Designing a minibinder against a GCN5-related N-acetyltransferase

The target is a GCN5-related N-acetyltransferase from Bacillota: MKVLLCEDADWLLSEEAFSIYASCMFQPTYEDYKAQMEDCLTDSSVKVFVCEHRDKKTGMMVLKLSEAVAEIVGIAVSDNARRKGIGKQLIQRVMESENMESIKAQTDDDSIGFYRKCGFSDERIVIEYPDGSAVRYNCVLR

The starting design is an 88-residue minibinder: MLKKAIKLFKEVKSGKYDLKKNIEILEKLYDIVKKYIELIEKNPEYFKLVIQALSGNSGMPTKSNLEKIKEFYKEIEEALEEYKKLSQ

A model of the two together, with the target as the first chain:
């Protein structure tokens, strides 16, 4: 398995890329995905990493970079490749190859287990919204 | 969070409730989403929190995110106007 910086804009805007990334989107449509990815491609601080296995892309991670700190915008693994630790490998390889001091993420009750298994420390917070409050977790990997 | 508002709007459009209840729900959603837009436009840090709640992950606000929230606001407005006409 390899983790690579993806610079192929045509692939990043493809339905194949959408089919992988959709699992970390809310109510995903290709049009929403394409709009988000177009914005990412115009932002030089955003980088997309892919995991490849035997020349097939099996996972994606979108990062926002600020100096030596990365924030996970989204991380997704294809359904056919789940439970192979691809998400953890995406994170580990980026920590190693990009010389990041830390990677951070914010998540919810459903996904906090994934981040804890990847070695992130977390802080539980409550966010107030116009229609109620929600529990979130600030996660950091150093 | 906006997730619950989106879900409830879909329930209204699916015919789950009667007309009077639909109007009541849409009026509440209209006010809630308006408040979201006002807060987002005043405070970039709040926008980030809204997007993170929608994605379930750490998310960065994009131009398309705000446009989708505003589109939702217009959809609620249109549905509310339609249902109020039916109630006359």
């Amino acid at each position: 398995m390899k983790v690579l910086l993806c610079e192929d804009a045509d692939w990043l805007l493809s339905e194949e890329a959408f089919s992988i990334y959709a699992s970390c989107m809310f109510q995903p449509t290709y049009e929403d995905y394409k709009a988000q990815m177009e914005d990412c491609l115009t932002d030089s601080s955003v980088k997309v990493f892919v995991c490849e296995h035997r020349d097939k892309k099996t996972g994606m991670m979108v990062l926002k970079l600020s100096e030596a700190v990365a924030e996970i915008v989204g991380i997704a693994v294809s359904d056919n490749a789940r439970r192979k630790g691809i998400g953890k490998q995406l994170i580990q390889r980026v920590m190693e190859s990009e010389n990041m001091e830390s990677i951070k993420a914010q998540t919810d009750d459903d996904s906090i287990g994934f981040y804890r298994k990847c070695g992130f420390s977390d802080e539980r917070i409550v966010i107030e919204y116009p229609d109620g409050s929600a529990v979130r977790y600030n996660c950091v990997l150093r | 969070m906006l997730k619950k508002a989106i879900k409830l709007f879909k329930e209204v459009k699916s015919g789950k409730y009667d007309l009077k209840k639909n109007i009541e729900i849409l009026e509440k959603l209209y006010d809630i989403v308006k408040k979201y837009i006002e807060l987002i436009e005043k405070n970039p840090e709040y926008f980030k929190l809204v997007i993170q709640a929608l994605s379930g992950n750490s998310g960065m606000p994009t131009k398309s995110n705000l446009e989708k929230i505003k589109e939702f606001y217009k959809e609620i407005e249109e549905a509310l106007e339609e249902y109020k006409k039916l109630s006359q």

All structures and binding changes here are computational predictions, not measurements.

The first variant, K21->E + M60->Y + S64->H, alters a starting design that has no reliable placement on the target. Is predicted binding preserved? Preserved and improved, so this variant becomes the parent, the design that further mutations build on. Binder loop residue Y60 lies against target Q36, D39, C40 and V73 and hydrogen-bonds to D43. In binder helix 4, H64 meets target E31, D32 and A35, hydrogen-bonding to D32, while binder E21 makes no lasting contact. Y60 and H64 plausibly anchor the binder, though neither mutation is tested alone.

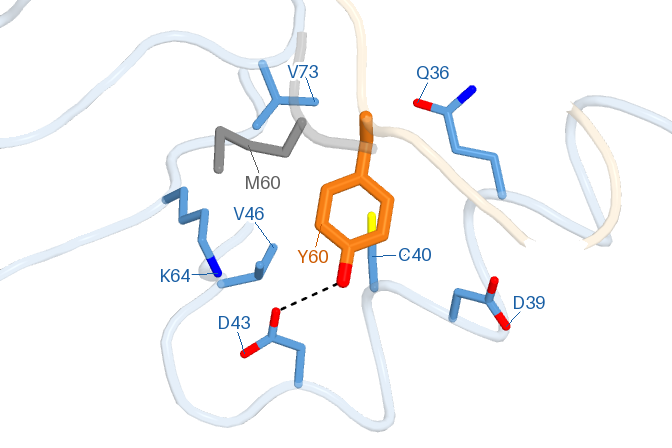
M60->Y near target Q36, D39, C40, D43 and V73, with the old side chain gray, the new orange and target residues blue. Here and below, any dashes link polar atoms that lie close in one sampled model; the description keeps to bonds found in a majority of the models.

In helix 2, binder Y36 rests against target Y129, P130 and D131 and hydrogen-bonds to D131. Does Y36->W compromise modelled binding relative to the parent? Yes, severely. The binder no longer docks convincingly, perhaps because tryptophan is bulkier and lacks tyrosine's hydroxyl.

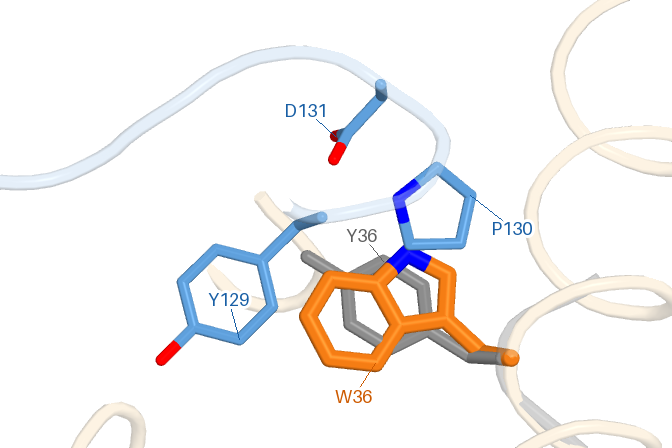
Y36->W beside target Y129, P130 and D131.

Binder M1 touches target Y129 and A134 and bonds through its backbone to D131; binder K3 touches target F26, and binder A53 grazes target Y129 and R136. Does M1->K + K3->Y + A53->W lose predicted affinity? Yes, it does. K1 keeps only the backbone bond, Y3 still meets F26, and W53 leans on Y129. Losing methionine's nonpolar packing may contribute, but the three effects cannot be separated.

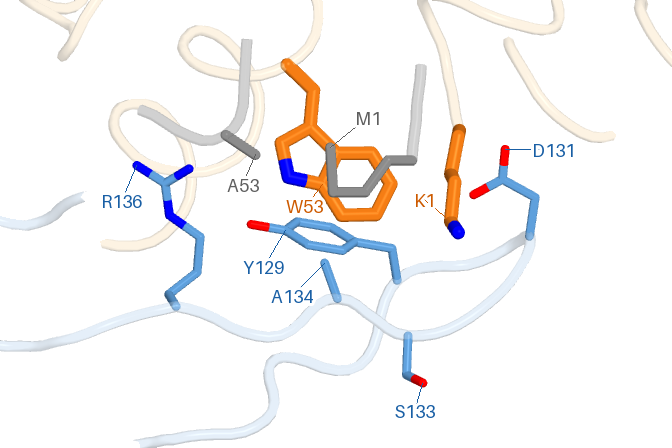
M1->K and A53->W near target Y129, D131, A134 and R136.

Y60->F removes the hydroxyl with which the binder reaches target D43, keeping the ring that lies against Q36, D39, C40 and V73. How does its computed affinity compare with the parent's? It falls short. No dependable binding arrangement emerges, suggesting that the hydrogen bond helps seat the ring.

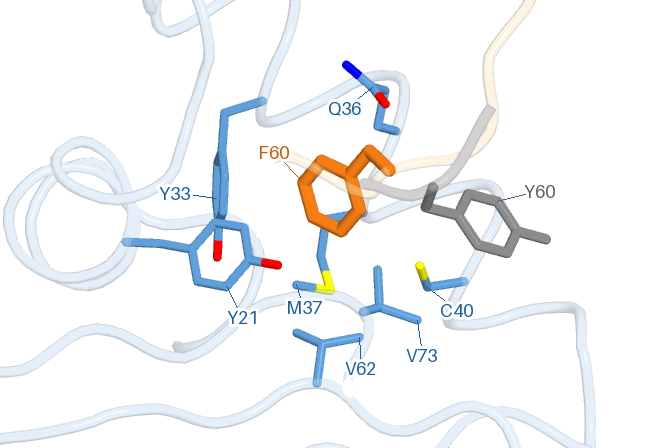
Y60->F among target Y21, Y33, Q36, M37, C40, V62 and V73.

Binder K4, in helix 1, has no consistent target partner. True or false: K4->R strengthens predicted binding. True, and this variant becomes the parent. R4 forms a salt bridge with target D131 and hydrogen-bonds to the backbone of G132 and S133. Arginine's broad guanidinium group can engage several acceptors at once, which probably suits this loop better than lysine's single amine.

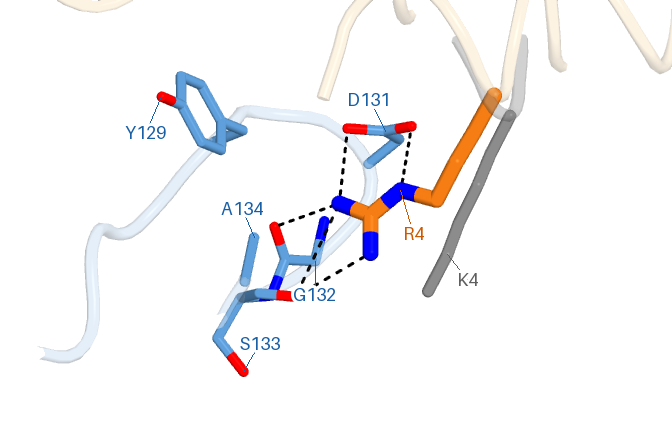
K4->R beside target D131, G132 and S133.

Binder loop residue S58 nestles against target E71, hydrogen-bonding to it and to the backbone of I72 and Q106. In which direction does S58->N shift expected affinity? Sharply downward. N58 keeps the backbone bonds and presses on target V73 and Q106, but loses E71, and binder R4 loses its bonds to the target backbone. The larger side chain may crowd this spot.

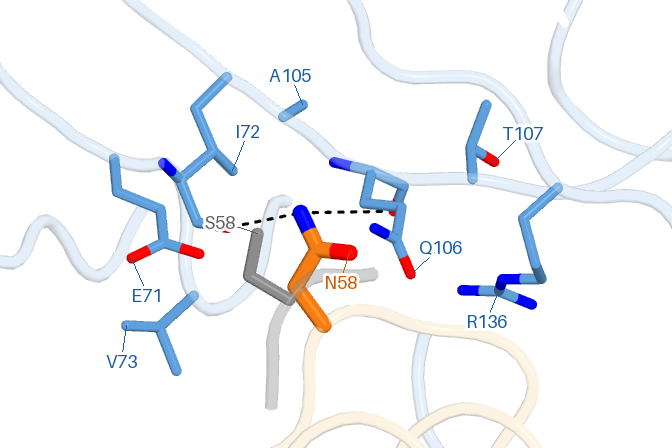
S58->N near target E71, I72, V73 and Q106.

In helix 2, binder L39 sits against target P130. Is modelled binding preserved in the L39->Y variant? No, it is greatly reduced. The binder cannot be placed with confidence, possibly because a long, rigid tyrosine does not fit where leucine meets the proline.

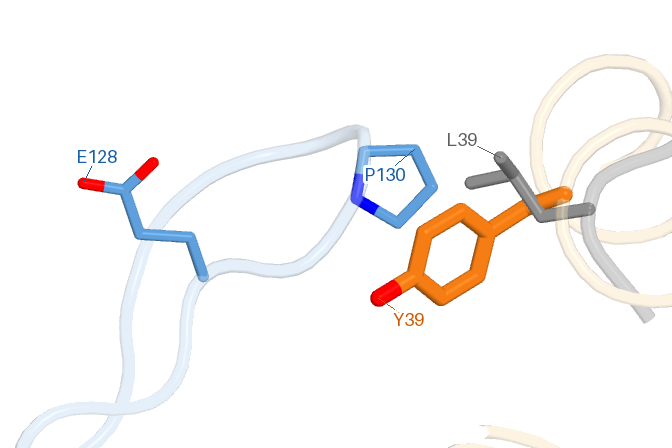
L39->Y beside target E128 and P130.

Binder R4 holds the target's D131 loop. In helix 3, binder K48 pairs with target E71, while binder L49 touches target I127 and bonds through its backbone to Y129. Does R4->G + K48->R + L49->P compromise predicted binding? Yes, badly. The binder shifts and G4 makes no stable contact, although R48 keeps the salt bridge. P49 touches target I127 and R136 but lacks the Y129 bond. Both losing arginine and putting proline in a helix could be responsible.

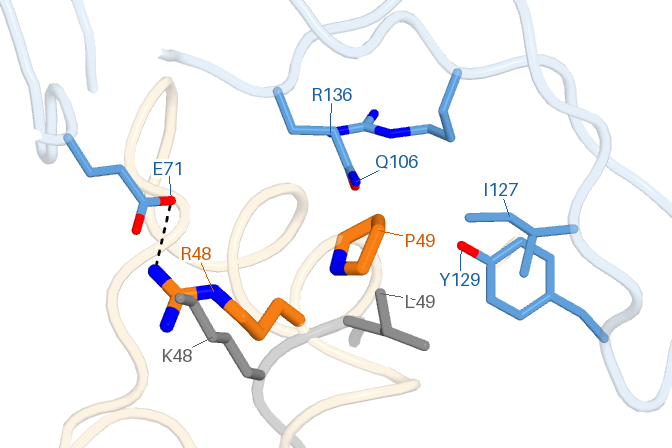
K48->R and L49->P near target E71, I127, Y129 and R136.

S58->G removes the binder side chain at the position that bonds to target E71, I72 and Q106. Does this variant lose computed affinity? No, it gains, and becomes the parent. G58 only brushes target V73, but contacts appear elsewhere: binder K3 pairs with target D108, binder I32 meets target P130, and binder S55 bonds to the backbone of target C24. A small, flexible glycine may let the binder settle better, consistent with asparagine crowding the site.

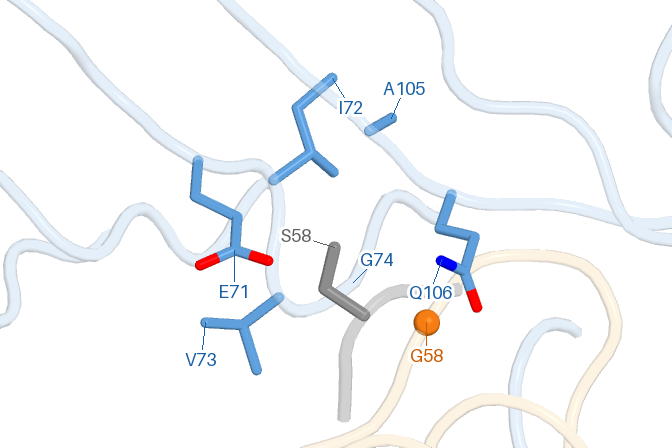
S58->G near target E71, I72, V73 and Q106.

Besides bonding to target C24, binder S55 in helix 3 touches target M25. How does S55->N compare with the parent in predicted affinity? It outperforms the parent and replaces it. N55 hydrogen-bonds to the backbone of target F26, binder N57 gains bonds to target T107 and Y115, and binder A53 settles against target R136. The longer amide appears to reach a different backbone partner and help position its neighbours.

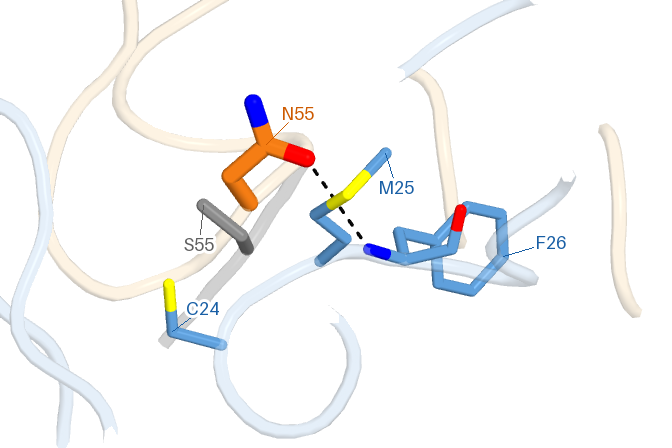
S55->N beside target C24, M25 and F26.

Binder V50, also in helix 3, lies against target Y129. True or false: V50->L strengthens modelled binding. False; it becomes much weaker. L50 still meets Y129, but binder K3 and R4 lose their salt bridges. Leucine's extra length may nudge helix 1 out of position.

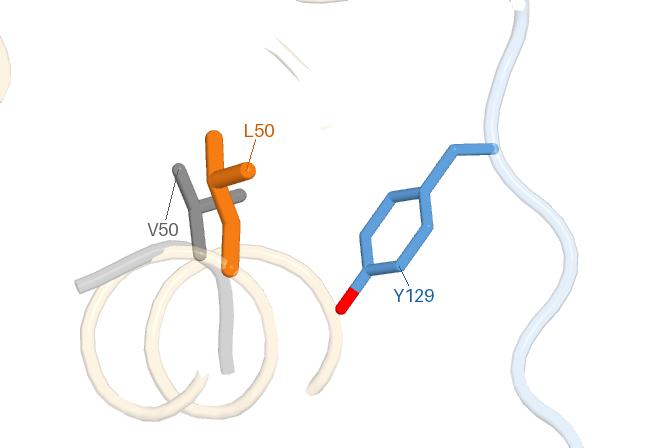
V50->L beside target Y129.

In helix 2, binder I32 contacts target P130 and D131. Which way does I32->Y move expected affinity? Neither way appreciably, so the parent keeps isoleucine. Y32 touches the same two residues, suggesting room for a ring but little to gain from it.

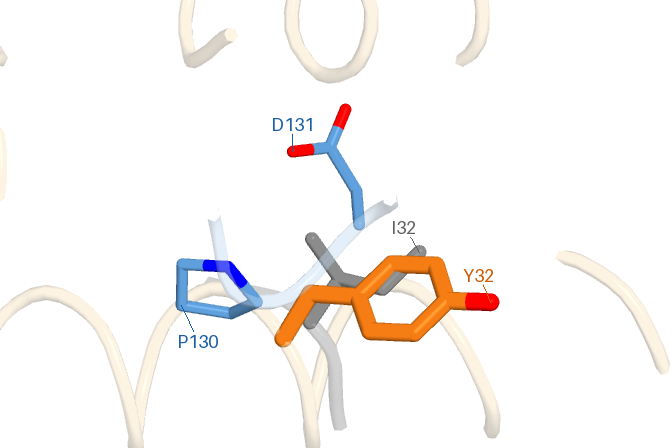
I32->Y beside target P130 and D131.

Binder H64 hydrogen-bonds to target D32 and rests against D32 and A35. Is predicted binding preserved with H64->K? No, it is reduced. The lysine merely skims A35, without pairing with D32. Histidine's compact ring seems to offer a fit that positive charge alone cannot replace, even on this acidic helix.

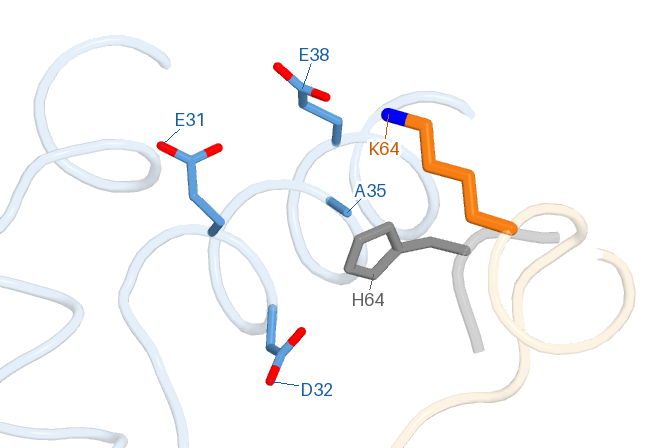
H64->K near target E31, D32, A35 and E38.

R4->K restores the binder's original lysine where arginine grips target D131, G132 and S133. Does it compromise computed binding relative to the parent? Yes, heavily. K4 scarcely reaches D131, and binder K3 and N55 also lose polar contacts. This single reversal supports the idea that arginine's shape and hydrogen bonding matter beyond its charge.

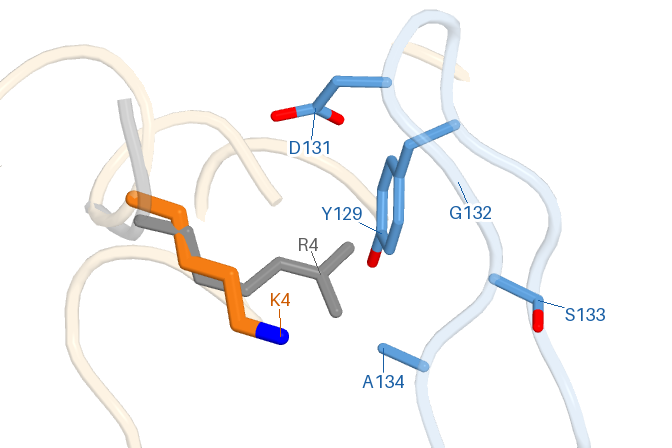
R4->K beside target D131, G132 and S133.

Binder A53 touches target R136, binder H64 engages target D32 and A35, and binder N65 has no regular partner. Does A53->D + H64->K + N65->Q lose predicted affinity? Yes, a great deal. D53 forms a salt bridge with R136 and touches target Y129, but binder K64 and Q65 only graze target A35 and Q36, respectively. H64->K is unfavorable alone and probably explains part of the drop; the other mutations' shares are unknown.

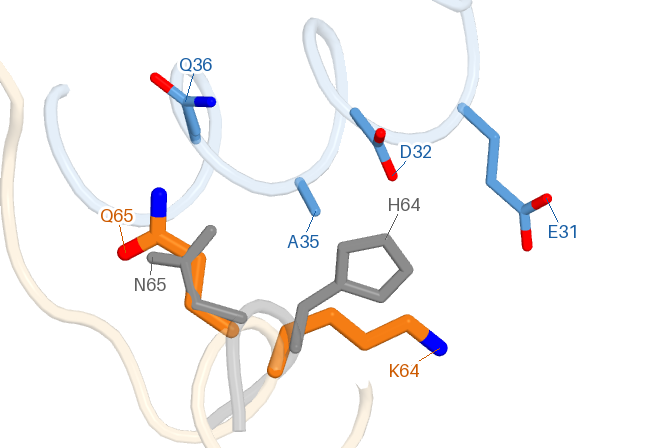
H64->K and N65->Q near target E31, D32, A35 and Q36.

In helix 1, binder I6 leans on target F26. How does I6->W compare with the parent in modelled affinity? It falls far short. W6 touches target F26 and Q27 and hydrogen-bonds to Q27, but binder K10 loses its own hold on Q27, and binder K3 its salt bridge. The bulky ring seems to gain contacts at its neighbours' expense.

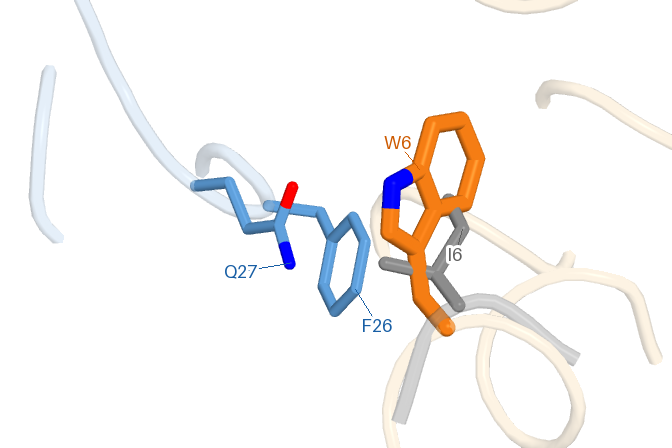
I6->W beside target F26 and Q27.

The best design carries K4->R + K21->E + S55->N + S58->G + M60->Y + S64->H. It has a confidently modelled interface and is predicted to bind far better than the starting design.

Its sequence is: MLKRAIKLFKEVKSGKYDLKENIEILEKLYDIVKKYIELIEKNPEYFKLVIQALNGNGGYPTKHNLEKIKEFYKEIEEALEEYKKLSQ

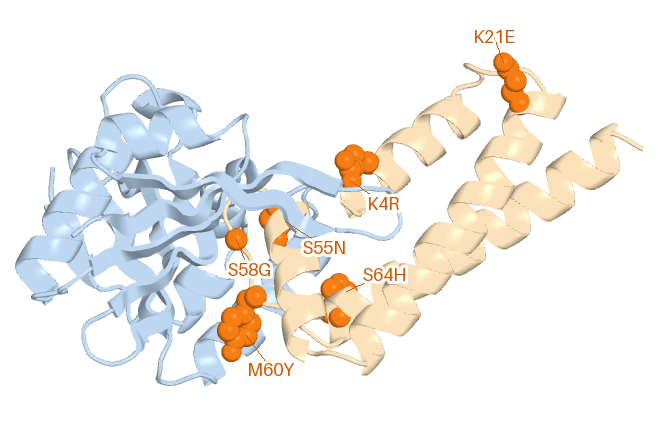
The final complex, with the target pale blue, the binder pale orange and side chains that differ from the start as orange spheres.

Around the target loop from Y129 to G132, the predictions favor a binder with arginine at 4 and tyrosine at 36 to engage D131, supported by leucine at 39 and valine at 50 for nonpolar packing. Position 32 accepts isoleucine or tyrosine. Along the target's acidic stretch, they favor binder tyrosine at 60 and histidine at 64, rings that both pack and hydrogen-bond, to D43 and D32 respectively. Near target F26, they favor binder isoleucine at 6 for packing and asparagine at 55 for a bond to the backbone, and near target V73, glycine at 58.

The predictions argue against extra bulk at binder positions 6, 36, 39, 50 and 58, against lysine at 4 or 64, and against removing the hydroxyl at 60. They tend to favor side chains that fit without dislodging the contacts their neighbours already make.